The target is the TnpV protein from Adlercreutzia, or possibly one domain of it. The site considered here is a mostly helical surface, where nonpolar side chains lie beside several charged ones. The binder is a helical miniprotein of 65 residues. Every structure and binding outcome below is computed rather than measured.

Target sequence: MIPSLTKGAKMNVEYRKEDEMMMPNLSPAQSQATDLGVFAARRLRFLKEEKPALYTDLLTSGKLDAHLAEIDKSASEMMEALVRRTAKAQGIDESLKREDPVRWAQSMGEIQATADGTVMREVVLT

Starting binder sequence: MNYEGMSPDEIFDAVYERLSDAEKEKMRQNLGMLKYAFRWMYIDAEEDPEKAVEEFLVLVKAMMR

Backbone model:
């Protein structure tokens, strides 16, 4: 059982309506669920598909949940740091959010999409 | 609405489903950007869902002009 991956009690991403029906694949590399633990879900798929021996070792030793939680934490921390740094460098700040929220959202969306690709390559898909 | 125990993506989906058909149609081609924007609003609100939803609805209103 993998009960500790999410605060929202979302454990697995296979048929999240919001992911399959509502999201137009802005996530880099993979069109996957976007609930709490999105990076954990992507890591799990990667392990099953590309690292089956490691997947089996983690699963049978009872360490899979801890591994996925660690990956999700590291990926989320890197994501937040990249987005904050890039937004600061581009002058995307709270005043823009108040004055022109649509423009702020467009800029932050682009920054997040780029950062997501970096985090996937450097943390999740290793 | 009670957001207790919900992830930011769950909160987004719940709020989106309560929007009007006109609002949903306007947002449809930008759902990914809007989901990213909401996740960031949630972080900036220090994980306070009511504040994040309030800011999101301001964005929705701006898009409907």
């Amino acid at each position: 059982m993998i009960p500790s991956l999410t605060k929202g009690a979302k454990m697995n991403v296979e048929y999240r309506k919001e992911d399959e029906m509502m999201m137009p694949n802005l996530s880099p590399a993979q069109s996957q669920a976007t609930d709490l633990g999105v990076f954990a879900a992507r890591r799990l798929r990667f392990l099953k598909e590309e690292k089956p021996a490691l997947y089996t070792d983690l699963l049978t030793s009872g360490k899979l949940d801890a591994h996925l939680a660690e990956i999700d934490k590291s990926a989320s921390e890197m994501m937040e740091a990249l987005v904050r740094r890039t937004a600061k460098a581009q002058g995307i700040d709270e005043s823009l959010k108040r004055e022109d929220p649509v423009r702020w959202a467009q800029s932050m969306g682009e920054i997040q999409a780029t950062a997501d690709g970096t985090v996937m390559r450097e943390v999740v898909l290793t | 609405m009670n957001y207790e125990g919900m992830s930011p993506d769950e909160i987004f989906d719940a709020v989106y489903e309560r929007l009007s058909d006109a609002e949903k149609e306007k947002m449809r081609q930008n759902l990914g950007m809007l989901k990213y924007a909401f996740r960031w609003m949630y972080i900036d609100a220090e994980e306070d869902p009511e504040k994040a939803v309030e800011e999101f609805l301001v964005l929705v209103k701006a898009m409907m002009r």

The binder engages the target with its second and third helices. On the second, Trp40 lies among the target's Glu80, Val83, Arg84, Trp104 and Met108, while Asp44 forms a salt bridge with target Arg84. On the third, Leu59 covers the target's Pro101, Val102 and Ala105. Each mutant is made from, and compared with, the best binder so far, called the working design. All replacements are in the binder.

The first mutant changes glycine 32 to serine and tyrosine 36 to glutamine. Gly32 has no steady target contact, whereas Tyr36 rests against the target's Gly109, Gln112 and Ala113 and makes a backbone hydrogen bond to Gln112. The pair yields a far looser predicted binder, with no reliable placement on the target. Losing a nonpolar surface at position 36 may be responsible, although the replacements are not separated.

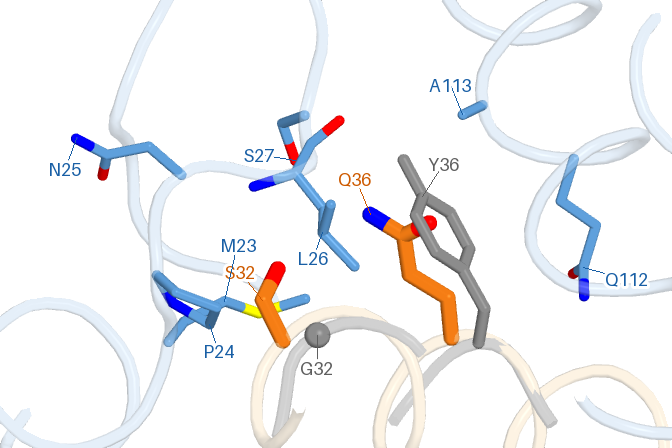
Tyrosine 36 to glutamine and glycine 32 to serine near target Gln112 and Ala113, with old side chains gray, new ones orange and target residues blue. In every panel, a dashed line is a polar contact in that particular model; the text follows the consensus of the predictions, so the two can differ.

The next changes arginine 39 to lysine and isoleucine 43 to lysine. Arg39 makes no lasting contact, and Ile43 leans on target Glu80. Carrying both, the binder is expected to attach far more firmly, and this becomes the working design. Lys43 keeps the packing and adds a salt bridge to Glu80, while Lys39 stays free. The binder shifts, moving Tyr36 onto target Met108 and breaking its hydrogen bond. A positive charge beside an acid is a plausible source of the gain, though neither lysine is tested alone.

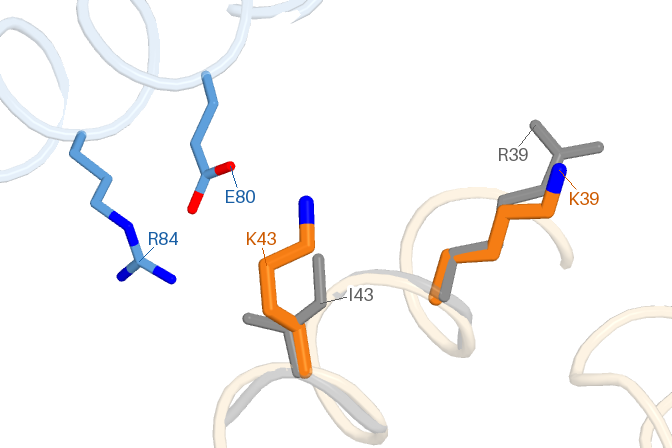
Isoleucine 43 to lysine and arginine 39 to lysine, with target Glu80 and Arg84.

Leucine 31 to glycine removes a second-helix side chain that has no steady hold on the target. Per the model, binding moves sharply downward. Gly31 is also out of contact, but the binder shifts and its Met33 slides from the target's Ala105 and Gln106 to Gly109 and Glu110. Leucine favors helices and glycine loosens them, so Leu31 probably supports the binding surface indirectly.

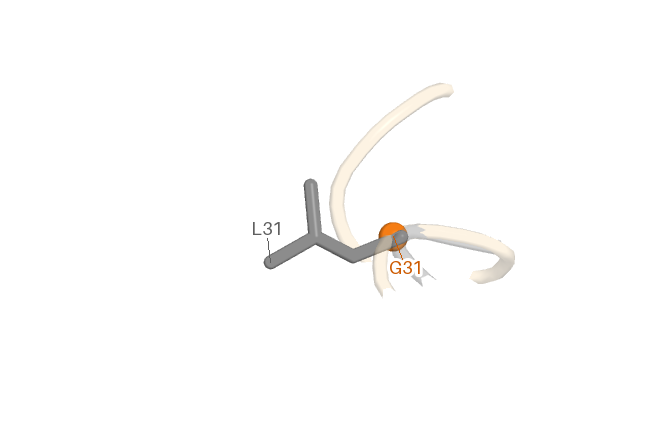
Leucine 31 to glycine, with no target residue close enough to draw.

Another mutant combines alanine 37 to tyrosine with glutamate 55 to phenylalanine. Ala37 grazes the target's Trp104 and Ala105; Glu55 pairs with target Lys97 but also lies near the like charge of Glu94. Bearing these replacements, the binder is predicted to bind much less strongly, and no dependable complex emerges. Tyrosine may be too large for its space, and phenylalanine cannot keep the salt bridge.

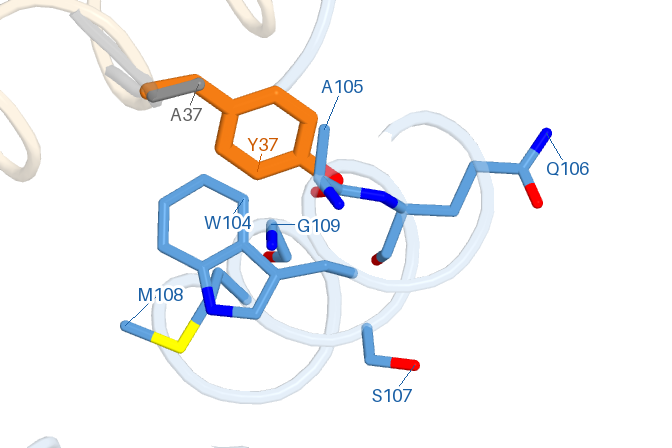
Alanine 37 to tyrosine beside target Trp104, Ala105 and Met108.

Lysine 35 to glutamate and glutamate 55 to arginine reverse two charges. Lys35 has no steady partner on the target, while Glu55 sits between target Lys97 and Glu94. The combination is predicted to be highly detrimental, leaving the binder's position uncertain. Arginine could attract Glu94 but would repel Lys97, which may matter more; the reversal at position 35 could also contribute.

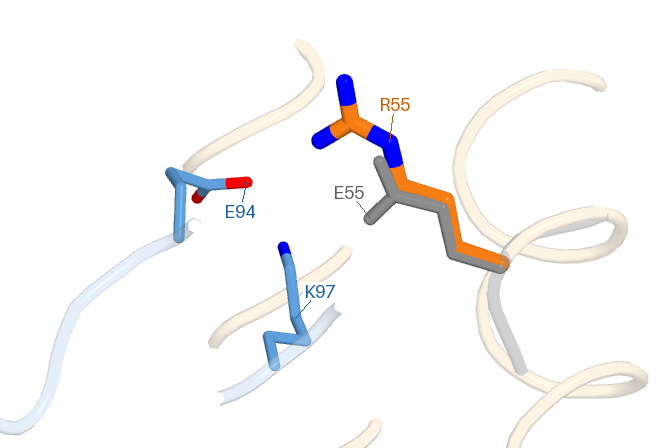
Glutamate 55 to arginine near target Glu94 and Lys97.

Aspartate 13 to tryptophan, in the first helix, is paired with glycine 32 to methionine, in the second. Neither original residue holds the target steadily. Together they favor binding in the prediction, and both enter the working design. Neither new side chain makes a lasting contact, but Tyr36 leaves target Met108 for Gly109 and Ala113 and regains its hydrogen bond to Gln112. The benefit appears indirect, perhaps through a steadier second helix.

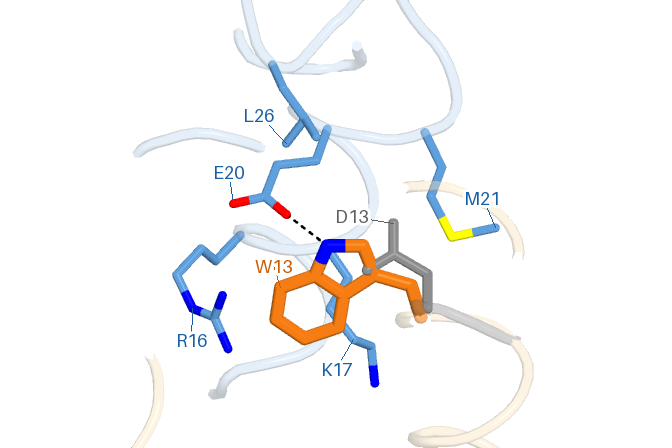
Aspartate 13 to tryptophan, with target Arg16, Lys17, Glu20, Met21 and Leu26.

The following mutant changes methionine 27 to aspartate and tryptophan 40 to glutamine. Met27 is not a steady contact, whereas Trp40 fills its broad site and now reaches target Gln112 too. The result is a much looser predicted binder that cannot be placed with confidence. Glutamine is unlikely to replace a large ring against the target's Val83, Trp104 and Met108, although Asp27 might separately disturb the fold.

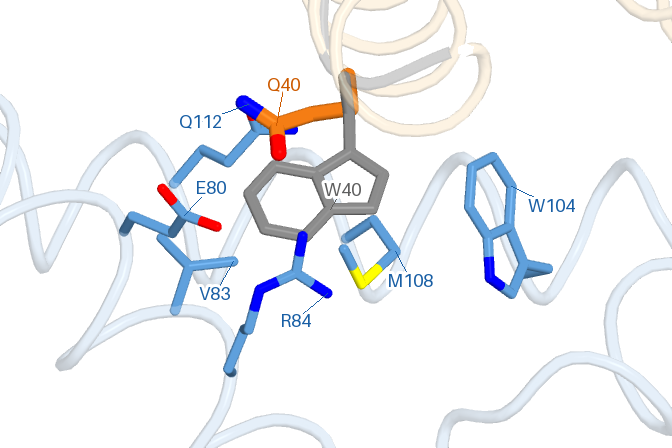
Tryptophan 40 to glutamine among target Glu80, Val83, Arg84, Trp104, Met108 and Gln112.

Methionine 32 to glycine reverses one earlier replacement, at a position without steady target contact. With glycine restored, the binder is expected to attach less firmly. Tyr36 returns to target Met108 and gives up Gly109, Ala113 and the hydrogen bond. Met32 therefore contributes in its own right, probably because methionine suits a helix better than glycine, and it stays.

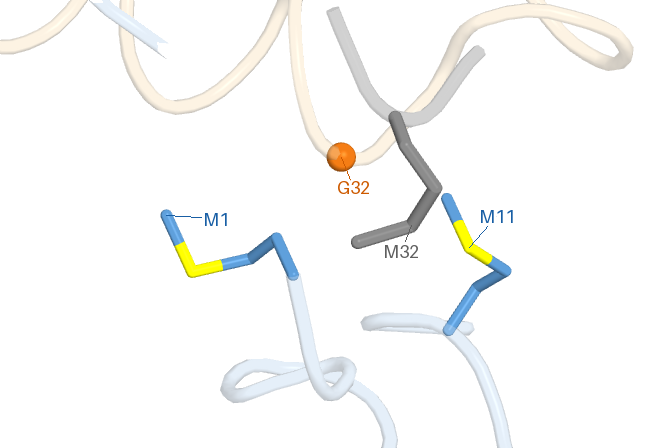
Methionine 32 to glycine, with target Met1 and Met11.

Leucine 31 to valine is next combined with leucine 59 to glutamate. Leu31 makes no regular target contact, while Leu59 covers the target's Pro101, Val102 and Ala105. Modelled binding falls steeply, and no convincing arrangement is found. A charge on this nonpolar patch would be costly to bury, and valine may also support the second helix less well.

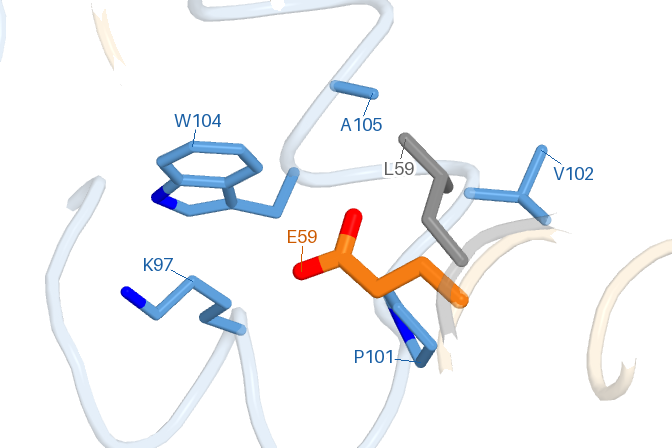
Leucine 59 to glutamate near target Pro101, Val102 and Ala105.

Tyrosine 36 to valine shortens the side chain lying along the target's Gly109, Gln112 and Ala113. Bearing valine, the binder is predicted to bind more strongly and becomes the working design. Val36 touches only Gln112, but its neighbors resettle: Ala37 packs against target Ala105, Met41 reaches Lys97, and Trp40 trades packing with Gln112 for a hydrogen bond. Lys43 keeps its salt bridge but no longer packs against Glu80. The smaller residue seems to let the helix seat better.

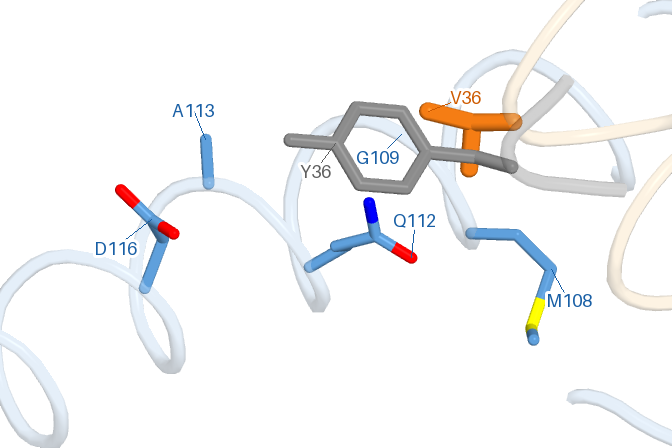
Tyrosine 36 to valine beside target Gly109, Gln112 and Ala113.

Tryptophan 13 to aspartate restores the starting residue where the ring only brushes target Ala9. The replacement is predicted to be roughly neutral. Asp13 makes no steady contact, and although the binder shifts, the tryptophan appears dispensable. The working design nevertheless retains it, since nothing is gained.

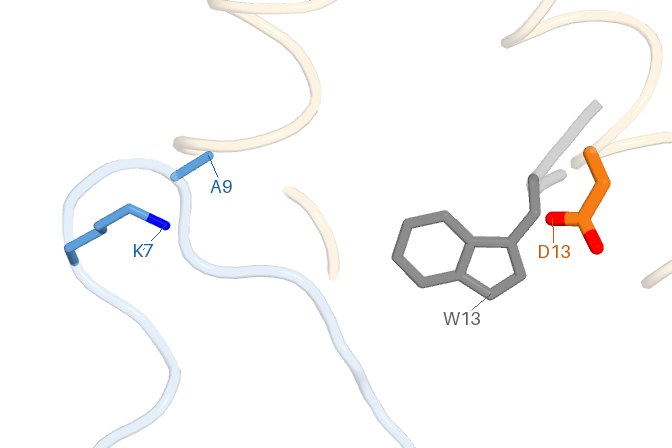
Tryptophan 13 to aspartate near target Lys7 and Ala9.

Proline 8 to valine is then tried together with tryptophan 13 to aspartate. Pro8 has no steady contact, and Trp13 has only its light touch on target Ala9. The pair is about binding-neutral in the model and is not adopted. Neither new residue engages the target, suggesting that these first-helix positions contribute little.

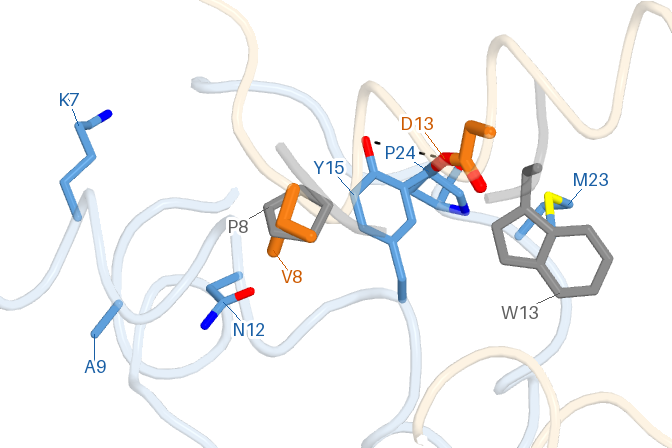
Proline 8 to valine and tryptophan 13 to aspartate, with target residues including Lys7, Ala9, Asn12 and Tyr15.

Valine 36 to isoleucine comes with glutamate 54 to arginine. Val36 rests on target Gln112, and Glu54 has no steady partner. These yield a predicted binder about equivalent to the working design, which stands. Ile36 additionally reaches target Gly109, while Arg54 remains free. Position 36 seems to accept either branched nonpolar residue, and an added contact need not bring an advantage.

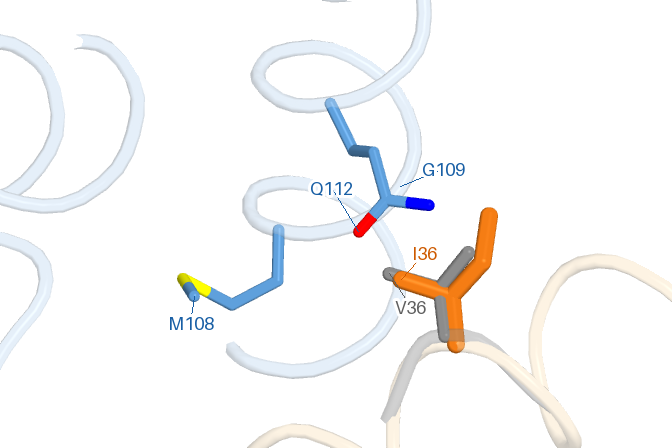
Valine 36 to isoleucine beside target Met108, Gly109 and Gln112.

Proline 8 to valine is also tested alone, again at a position with no lasting target contact. The mutant is expected to attach with about equal firmness and is set aside. The binder shifts but Val8 finds no partner, consistent with a tolerant position outside the interface.

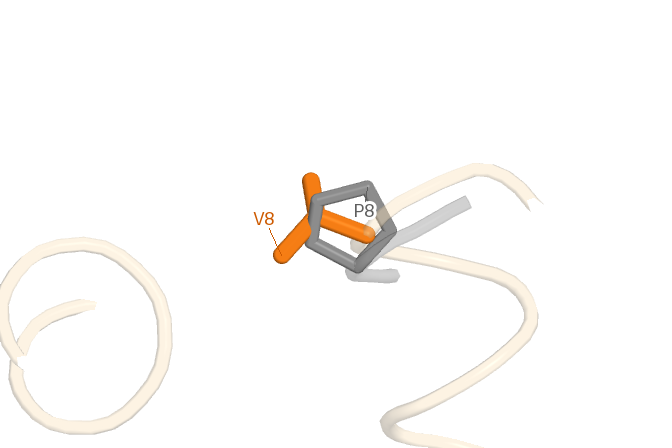
Proline 8 to valine, with no target residue within drawing range.

Alanine 37 to isoleucine is paired with aspartate 44 to histidine. Ala37 fits against target Ala105, and Asp44 now bridges both Arg84 and Lys97 of the target, despite nearby Glu94. Per the model, binding drops a long way. The binder adopts a different pose in which neither new residue holds the target. Crowding at position 37, loss of the negative charge at 44, or both could explain this.

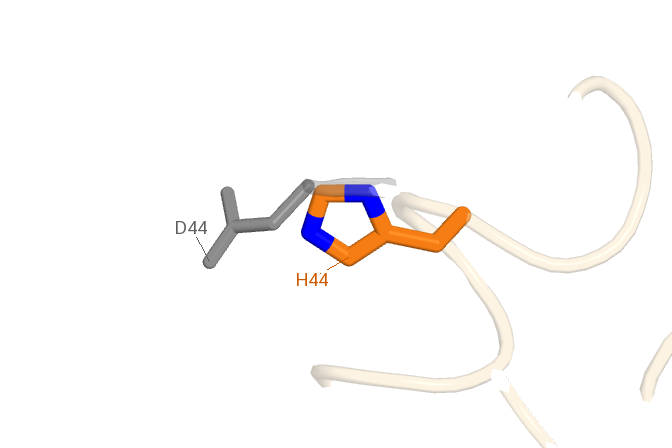
Aspartate 44 to histidine, with no target residue near enough to show.

Methionine 63 to aspartate alters a third-helix residue that only skims target Val102. Bearing aspartate, the binder is predicted to bind far less strongly and has no well-defined placement. So slight a contact hardly explains the loss. Aspartate may destabilize the end of the helix, or bring an unwelcome charge to the nonpolar patch.

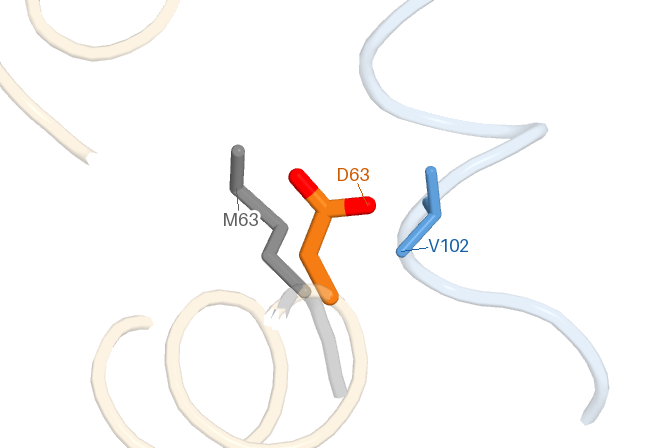
Methionine 63 to aspartate near target Val102.

Leucine 59 to methionine exchanges one nonpolar residue for another over the target's Pro101, Val102 and Ala105. It is predicted to be strongly detrimental. The binder shifts, and Met59 keeps only Pro101. Nonpolar character alone appears insufficient here: leucine's branched shape probably covers the patch in a way that an unbranched chain cannot.

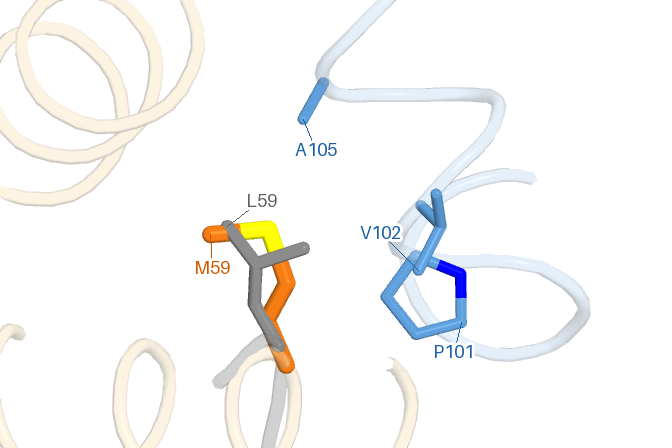
Leucine 59 to methionine at target Pro101, Val102 and Ala105.

Valine 36 to tyrosine is combined with glutamate 55 to tyrosine. Val36 contacts target Gln112, and Glu55 pairs with target Lys97. The replacements strongly disfavor binding in the prediction. Tyr36 still touches Gln112, but Tyr55 has no steady partner and Ala37 loses target Ala105. Tyrosine 36 by itself carries a smaller predicted penalty, so losing Glu55 probably adds to the damage.

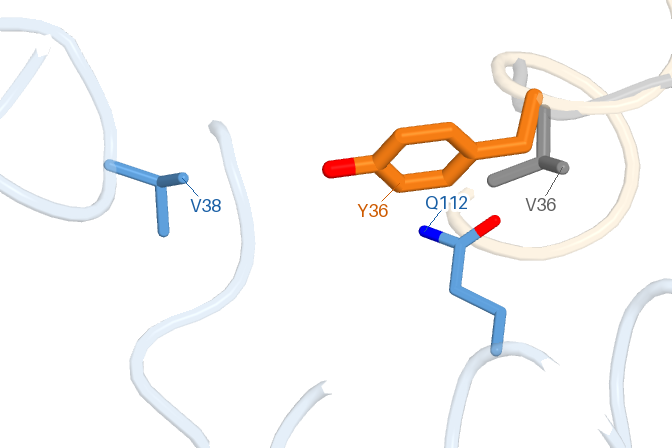
Valine 36 to tyrosine, with target Val38 and Gln112.

The best design overall is the working design established by tyrosine 36 to valine, which also carries Trp13, Met32, Lys39 and Lys43. It is predicted to bind far better than the starting binder, with a confidently modelled interface in which Lys39 also hydrogen-bonds to target Gln112.

Final binder sequence: MNYEGMSPDEIFWAVYERLSDAEKEKMRQNLMMLKVAFKWMYKDAEEDPEKAVEEFLVLVKAMMR

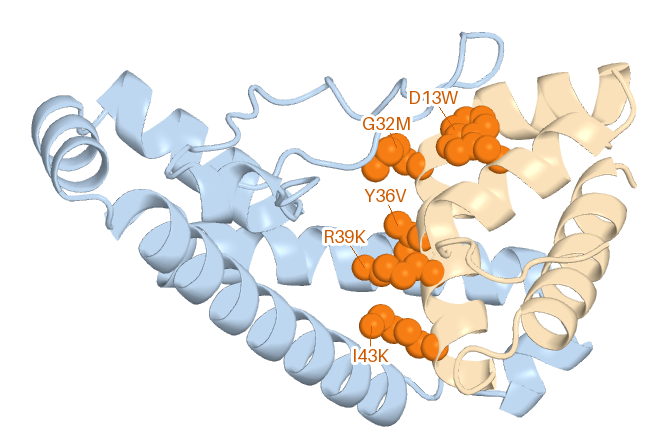
The whole final complex, with the target pale blue, the binder pale orange and side chains that differ from the start as orange spheres.

For this target, the predictions favor two nonpolar anchors on the binder: a large aromatic residue at position 40, against the target's Val83, Trp104 and Met108, and leucine specifically at 59, over Pro101, Val102 and Ala105. Binder Met33 and Met41 extend this packing. Around the anchors, the predictions favor matched charges, with lysine at 43 facing target Glu80, aspartate at 44 facing Arg84 and Lys97, and glutamate at 55 facing Lys97. Position 36 suits a compact branched side chain, and 37 seems best left small. The evidence for positions 37, 40, 43, 44 and 55 comes from paired replacements and is correspondingly less certain.

The predictions also favor helix-supporting residues at 31 and 32, even without target contact, while positions 8 and 13 tolerate the changes tried. The features to avoid are glycine at 31 or 32, acidic residues at 59 or 63, methionine at 59, and probably bulk at 37 or loss of the acids that face target Lys97.